# A nanobody against a Salinisphaera nucleotidyltransferase family protein

Our target is a nucleotidyltransferase family protein from unclassified Salinisphaera: MIRADYNPYMHALIENNRRAIAELCRRHRVHRLEVFGSLLRDDFDARDSDVDLIVEFEQDAAHSFENYLALKESLEHLFERSVDLIEPRTIRNRRLRHYIEQSKSSVYDAA

Our starting nanobody, numbered sequentially along its chain, is: QVQLQESGGGLVQAGGSLRLSCAASGSGVSRADFGWYRQAPGKEREFVAGITDRGSTYYADSVKGRFTISRDNAKNTVYLQMNSLKPEDTAVYYCAVRPSRILARFGDVPGGGLYWGQGTQVTVSS

Structure prediction before any mutation:
Amino acid sequence: MIRADYNPYMHALIENNRRAIAELCRRHRVHRLEVFGSLLRDDFDARDSDVDLIVEFEQDAAHSFENYLALKESLEHLFERSVDLIEPRTIRNRRLRHYIEQSKSSVYDAA
Amino acid sequence: QVQLQESGGGLVQAGGSLRLSCAASGSGVSRADFGWYRQAPGKEREFVAGITDRGSTYYADSVKGRFTISRDNAKNTVYLQMNSLKPEDTAVYYCAVRPSRILARFGDVPGGGLYWGQGTQVTVSS
Repeated sequence: MIRADYNPYMHALIENNRRAIAELCRRHRVHRLEVFGSLLRDDFDARDSDVDLIVEFEQDAAHSFENYLALKESLEHLFERSVDLIEPRTIRNRRLRHYIEQSKSSVYDAA
Repeated sequence: QVQLQESGGGLVQAGGSLRLSCAASGSGVSRADFGWYRQAPGKEREFVAGITDRGSTYYADSVKGRFTISRDNAKNTVYLQMNSLKPEDTAVYYCAVRPSRILARFGDVPGGGLYWGQGTQVTVSS
């Protein structure tokens, strides 16, 4: 059984930065941001693990490469590690998609 | 440090095709995002196409349907296939790379910025 949401280091990383994440998401017109994968397991290594995020942009922002790059850079600066920033439409492997759906947790959701 | 080598530019008739290549070497290029930009004389550099480390692609409206960006991760090389070329496509084309952030933290690449190639000239004659 997957222990959803349990990773005290990643939970602290997200919670300690929640206001900054929300500001970045608003600035970059993110509709929804979610975390998944290794952040929800006990094998996360704080120094070396990527932060795996699923991003859904607002419709008009979803086509800007510069906006994607700027968001990714800002998140990597904030978390001091590599960020894997993935749009849902690029996920073609069904087993990977299923894994993501079972392990993901909300980080930001626009009202 | 990151090095980019563009190739494949040249002179071509309107309606023709060219394929640009950008070979990347250095720290962080294996997980990099790449872009193609262009600059015509007297104009600002403008975005043409981009491809993320996961393969998601982006295009400027002026090139959609005519240009295709792709990558070969084994060779750390990005391609721009340019079809149905128009005189308005005449420009110097630049490859740009955003290396992995973790390598930038270790001082291999300035934080968050793009590294630029020297450019390759594309000239489309009418």

Nothing you will see is measured; structures and outcomes alike are predicted.

## R98K and R105F

We begin in the binder's CDR3. Arg98 lies against target Leu69, near Lys72, and forms salt bridges with Glu73 and Glu76, while binder Arg105 grazes target Glu80. What this mutant does to predicted binding, relative to its parent, the starting design, is reduce it. Its placement is uncertain, so we cannot blame either replacement, and we keep the parent.

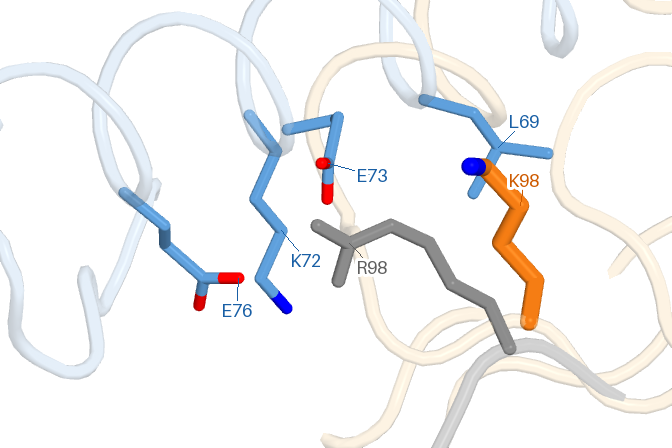
R98K laid onto the parent's pose, with the old side chain gray, the new one orange, and target Leu69, Lys72, Glu73 and Glu76 blue. In every panel, a dashed line is a polar contact in that particular model; the text counts only contacts that most of the models share.

## D53G and Y58F

In CDR2, Asp53 pairs with target Lys72 but sits near the like-charged Asp84. Binder Tyr58 covers target His63, Ser64, Phe65 and Tyr68 and hydrogen-bonds to Glu87. Owing to these replacements, the modelled complex weakens greatly. No reliable pose emerges; losing the carboxylate, the hydroxyl or both may be responsible.

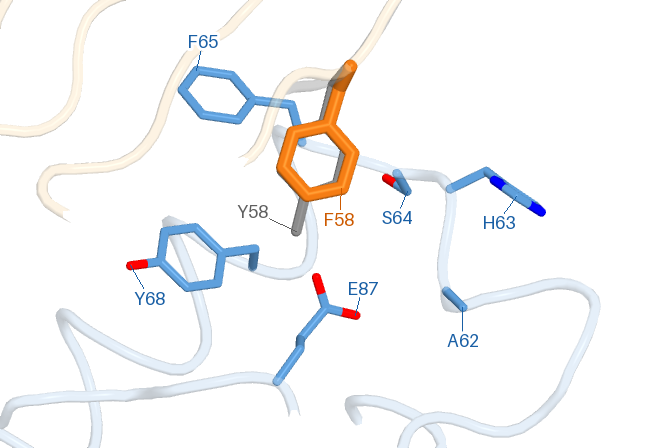
Y58F laid onto the parent's pose, with target His63, Ser64, Phe65, Tyr68 and Glu87.

## T52L

Binder Thr52 rests against target Tyr68. With leucine there, affinity is estimated to be lower than the parent's. The new contacts are unclear, but a longer side chain may not fit.

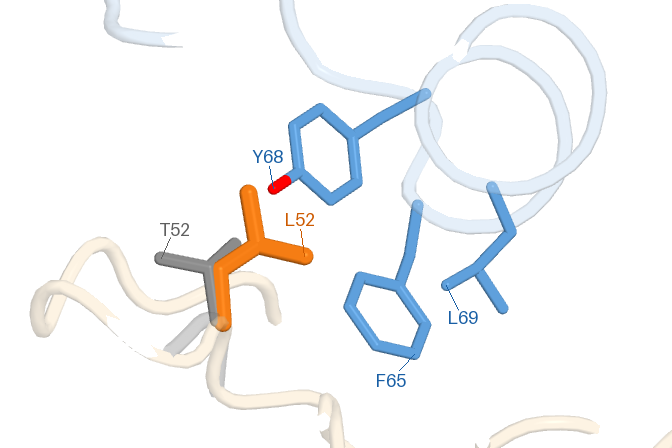
T52L laid onto the parent's pose, with target Phe65, Tyr68 and Leu69.

## D33I

Now to CDR1, where Asp33 touches target Leu69 and forms a salt bridge with Lys72. After D33I, the binder is predicted to hold on far more loosely than the parent does. We have no dependable structure, but isoleucine cannot balance the lysine's charge, which probably matters.

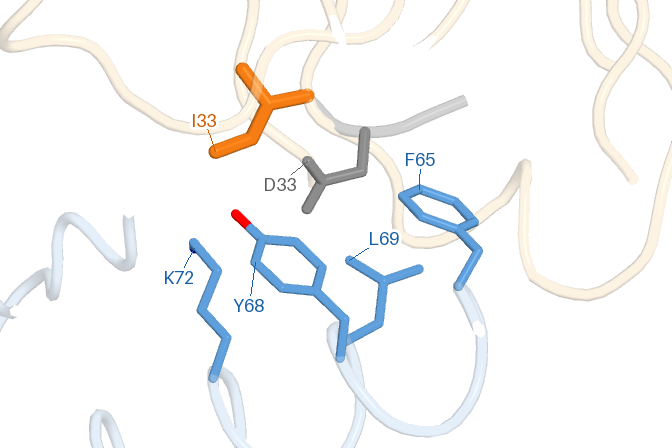
D33I with target Phe65, Tyr68, Leu69 and Lys72.

## R31S

Binder Arg31 forms a salt bridge with target Asp50. What R31S does to predicted binding is essentially nothing. Serine makes no lasting contact. Elsewhere, binder Asp33 and Arg101 gain hydrogen bonds to target Tyr68 and Ser82, respectively, and binder Arg98 loses its bridge to target Glu73. The Arg31 bridge seems dispensable or compensated for, and the parent stays.

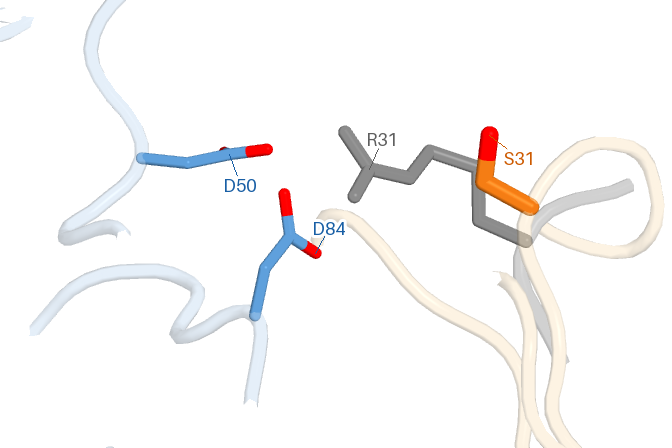
R31S with target Asp50 and Asp84.

## S56E

Binder Ser56 hydrogen-bonds to target Glu87. Owing to S56E, the complex is expected to weaken. The mutant cannot be placed reliably, though repulsion between neighbouring glutamates is a reasonable guess.

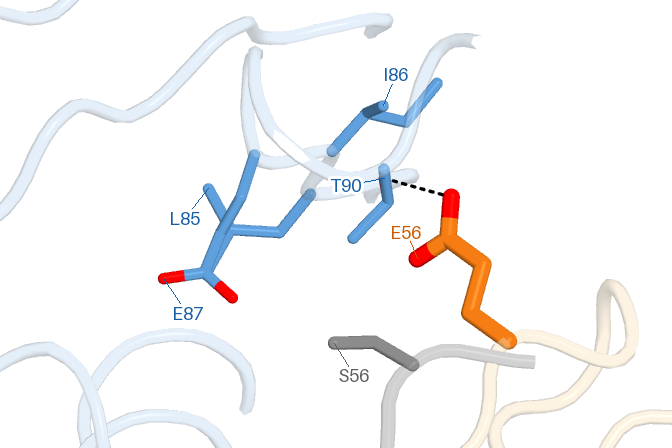
S56E with target Leu85, Ile86, Glu87 and Thr90.

## Y58N

Let's return to binder Tyr58, which lies across the target's His63 to Phe65 stretch and reaches Glu87. This mutant's affinity is estimated to be far lower than the parent's. Its pose is unresolved, but small, polar asparagine presumably cannot replace the ring's broad packing surface.

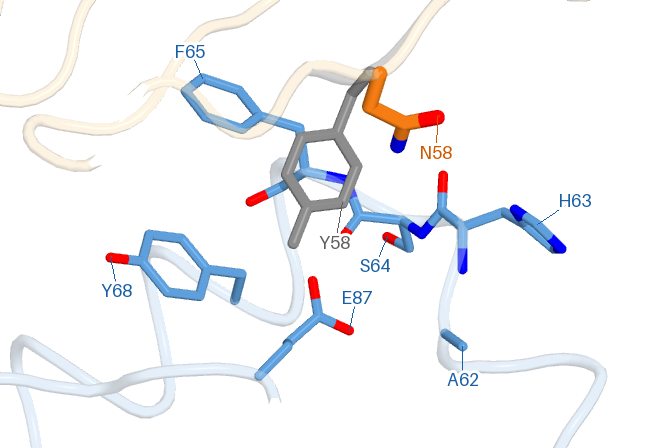
Y58N laid onto the parent's pose, with target His63, Ser64, Phe65, Tyr68 and Glu87.

## G50P

Gly50, in CDR2, only brushes target Phe65. After G50P, the modelled binder holds on much more loosely than the parent. Without a trustworthy pose, we can only suspect that proline crowds Phe65 or distorts the binder's backbone.

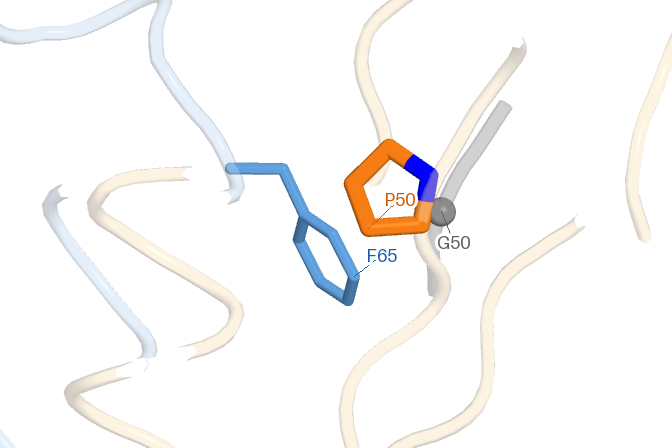
G50P laid onto the parent's pose, with target Phe65.

## F34Y and S56A

Binder Phe34 has only a glancing contact with target Phe65, and binder Ser56, you recall, bonds to target Glu87. What this pair does to predicted binding is improve it greatly, and the mutant becomes our parent.

Tyr34 remains marginal, Ala56 just grazes target Glu87 and Thr90, and binder Arg98 now lies against target Lys72. These contacts hardly explain so large a gain, and neither replacement can take sole credit.

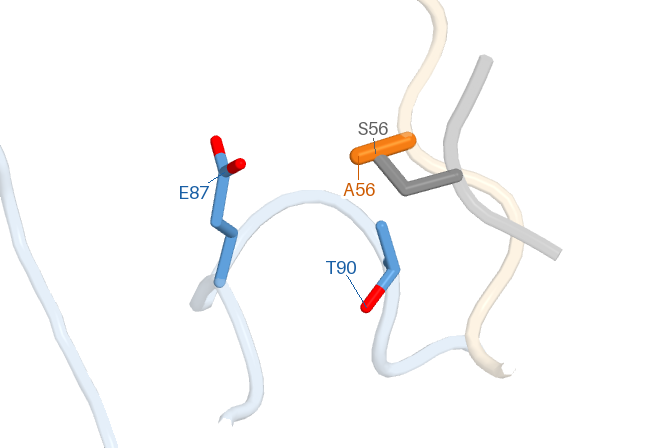
S56A with target Glu87 and Thr90.

## T52Y and S100Q

Binder Thr52 still meets target Tyr68, while Ser100 in CDR3 has no regular partner. Owing to these replacements, the computed complex weakens sharply. The binder docks differently: Tyr52 has no stable contact, and Gln100 touches target Ile86 and hydrogen-bonds to Thr90. As with leucine, bulk at position 52 may be the trouble, though this mutant does not isolate it.

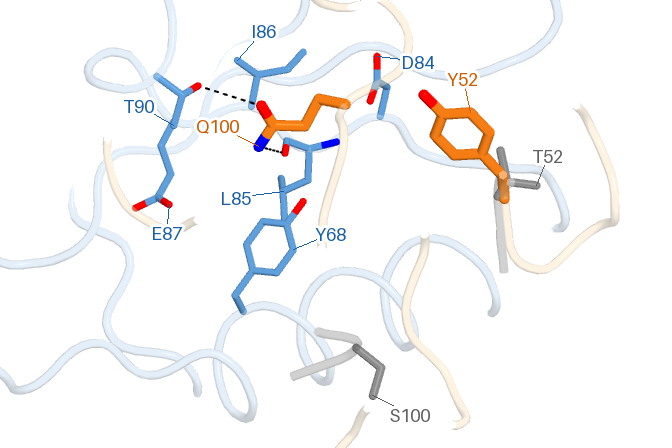
S100Q and T52Y, with the parent laid onto the new pose, near target Tyr68, Ile86 and Thr90.

## R54H

Binder Arg54 forms a salt bridge with target Asp84 and leans on Ile86. The mutant's affinity is estimated to be higher than the parent's, so we carry R54H forward.

Histidine keeps the Ile86 contact and gives up the bridge, while binder Thr57 gains a backbone hydrogen bond to target Arg89. Perhaps the compact ring lets CDR2 settle more comfortably.

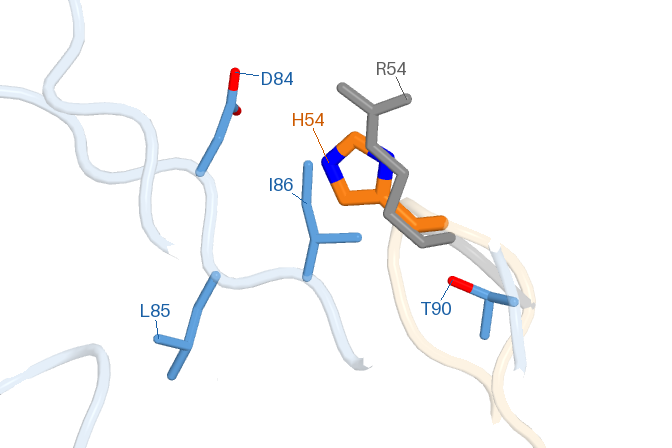
R54H with target Asp84, Leu85, Ile86 and Thr90.

## Y58I and R98W

In this parent, Tyr58 contacts target His63 to Phe65 and Glu87. Binder Arg98 runs along target Leu69, Lys72 and Glu73 and pairs with Glu76. After both replacements, the binder is expected to hold on far more loosely. It shifts position, and neither new residue keeps a contact, probably because anchors on both loops are gone.

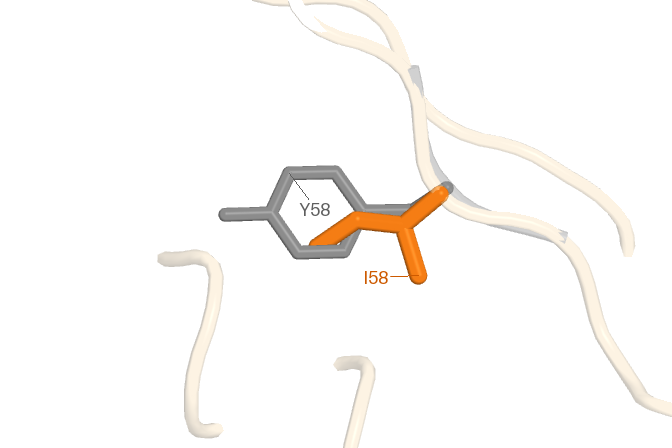
Y58I, with the parent laid onto the new pose and no target residue close enough to draw.

## G50V

Binder Gly50 still sits at the edge of target Phe65. What valine does to predicted binding is reduce it severely. Again the placement is uncertain. Taken with proline, this suggests that the site needs glycine's small size or backbone freedom.

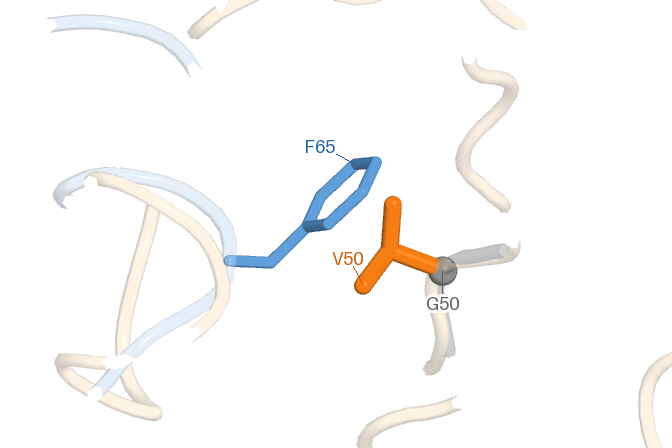
G50V laid onto the parent's pose, with target Phe65.

## G55N and Y58L

Binder Gly55 skims target Thr90, and binder Tyr58 spans target His63 to Phe65 and bonds to Glu87. Owing to this pair, the modelled complex becomes much weaker. No clear pose results. Leucine lacks both ring and hydroxyl, a plausible cause, but Asn55 could contribute too.

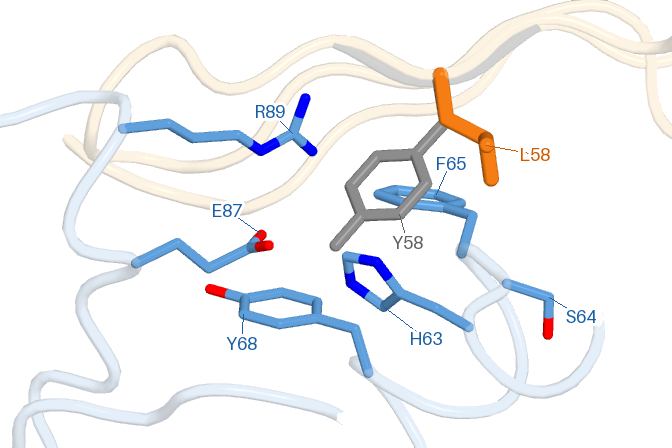
Y58L laid onto the parent's pose, with target His63, Ser64, Phe65, Tyr68 and Glu87.

## A56L and R101Y

Binder Ala56 lightly touches target Glu87, Arg89 and Thr90, and binder Arg101 now only grazes target Glu76 and Ser82. This mutant's affinity is estimated to fall below the parent's.

Leu56 meets target Thr90, Tyr101 lies against target Glu76, Glu80 and Arg81, and binder Arg31 gains a bridge to target Asp84. But binder Asp33 loses its hold on target Tyr68, and binder Thr57 its bond to target Arg89. Those losses may outweigh the added contacts.

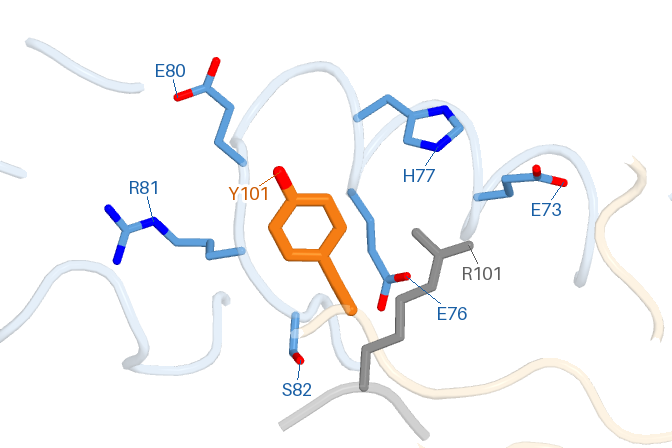
R101Y with target Glu76, Glu80, Arg81 and Ser82.

## H54T and R101K

Binder His54 rests on target Ile86, with binder Arg101 at the fringe of target Glu76 and Ser82. After these replacements, the predicted grip is far looser than the parent's. Thr54 still touches Ile86, Lys101 has no consistent partner, and binder Arg31 gains a bridge to target Asp84. The contacts do not account for such a drop.

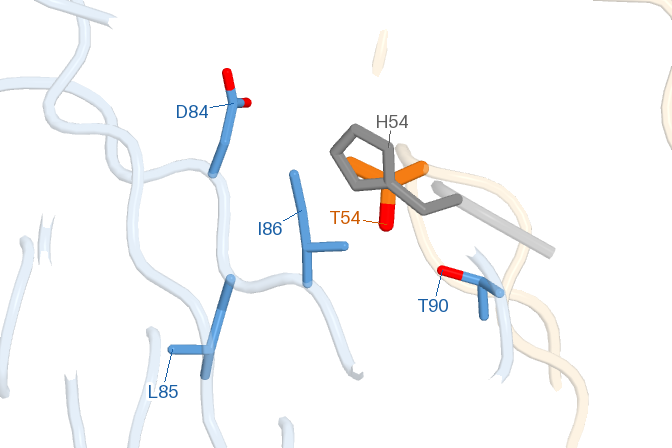
H54T with target Asp84, Leu85, Ile86 and Thr90.

## Y34W

Binder Tyr34 scarcely reaches target Phe65. What tryptophan does to computed binding is essentially nothing, so we keep the parent. Trp34 is equally peripheral, which may be why it is tolerated. Binder Arg31 again gains a bridge to target Asp84, without evident benefit.

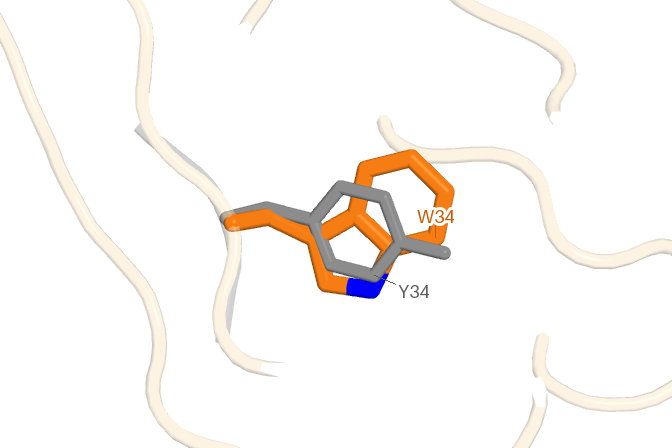
Y34W, with no target residue close enough to draw.

## What this target wants from a binder

Our best design carries F34Y, R54H and S56A, and is predicted to bind far better than the start, with a confidently modelled interface: QVQLQESGGGLVQAGGSLRLSCAASGSGVSRADYGWYRQAPGKEREFVAGITDHGATYYADSVKGRFTISRDNAKNTVYLQMNSLKPEDTAVYYCAVRPSRILARFGDVPGGGLYWGQGTQVTVSS

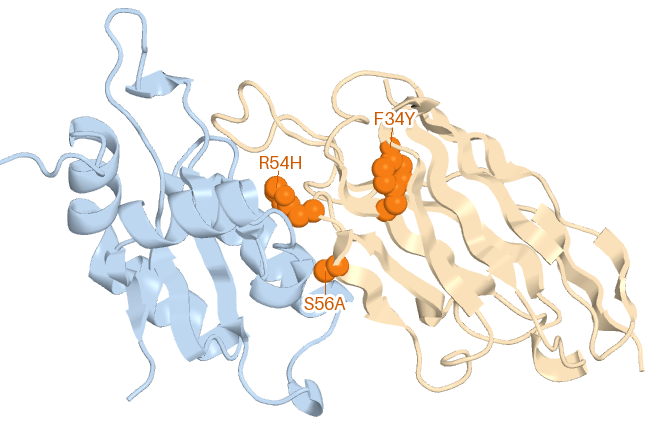
The whole final complex, with the target pale blue, the binder pale orange and the side chains changed by F34Y, R54H and S56A as orange spheres.

So what do the predictions favor? First, tyrosine at binder position 58, covering target His63 to Phe65 and bonding to Glu87, and aspartate at binder position 33, engaging target Tyr68 and Lys72. Single replacements support both. Arginine at binder position 98, paired with target Glu76, also looks valuable, although we see it changed only in double mutants. Binder Phe47, Thr57 and Arg105 add contacts with target Phe65, Arg89 and Asp48, respectively.

Second, they favor a compact CDR2: glycine at 50, threonine at 52 against target Tyr68, histidine over arginine at 54 against target Ile86, and alanine at 56. That alanine comes together with tyrosine at binder position 34, where tryptophan does about as well.

They argue against bulk at binder positions 50 and 52, and against an acid at 56 beside target Glu87. And be wary of collecting salt bridges for their own sake: our best design gives up the one to target Asp84, and no later mutant that gains one there is predicted to bind better.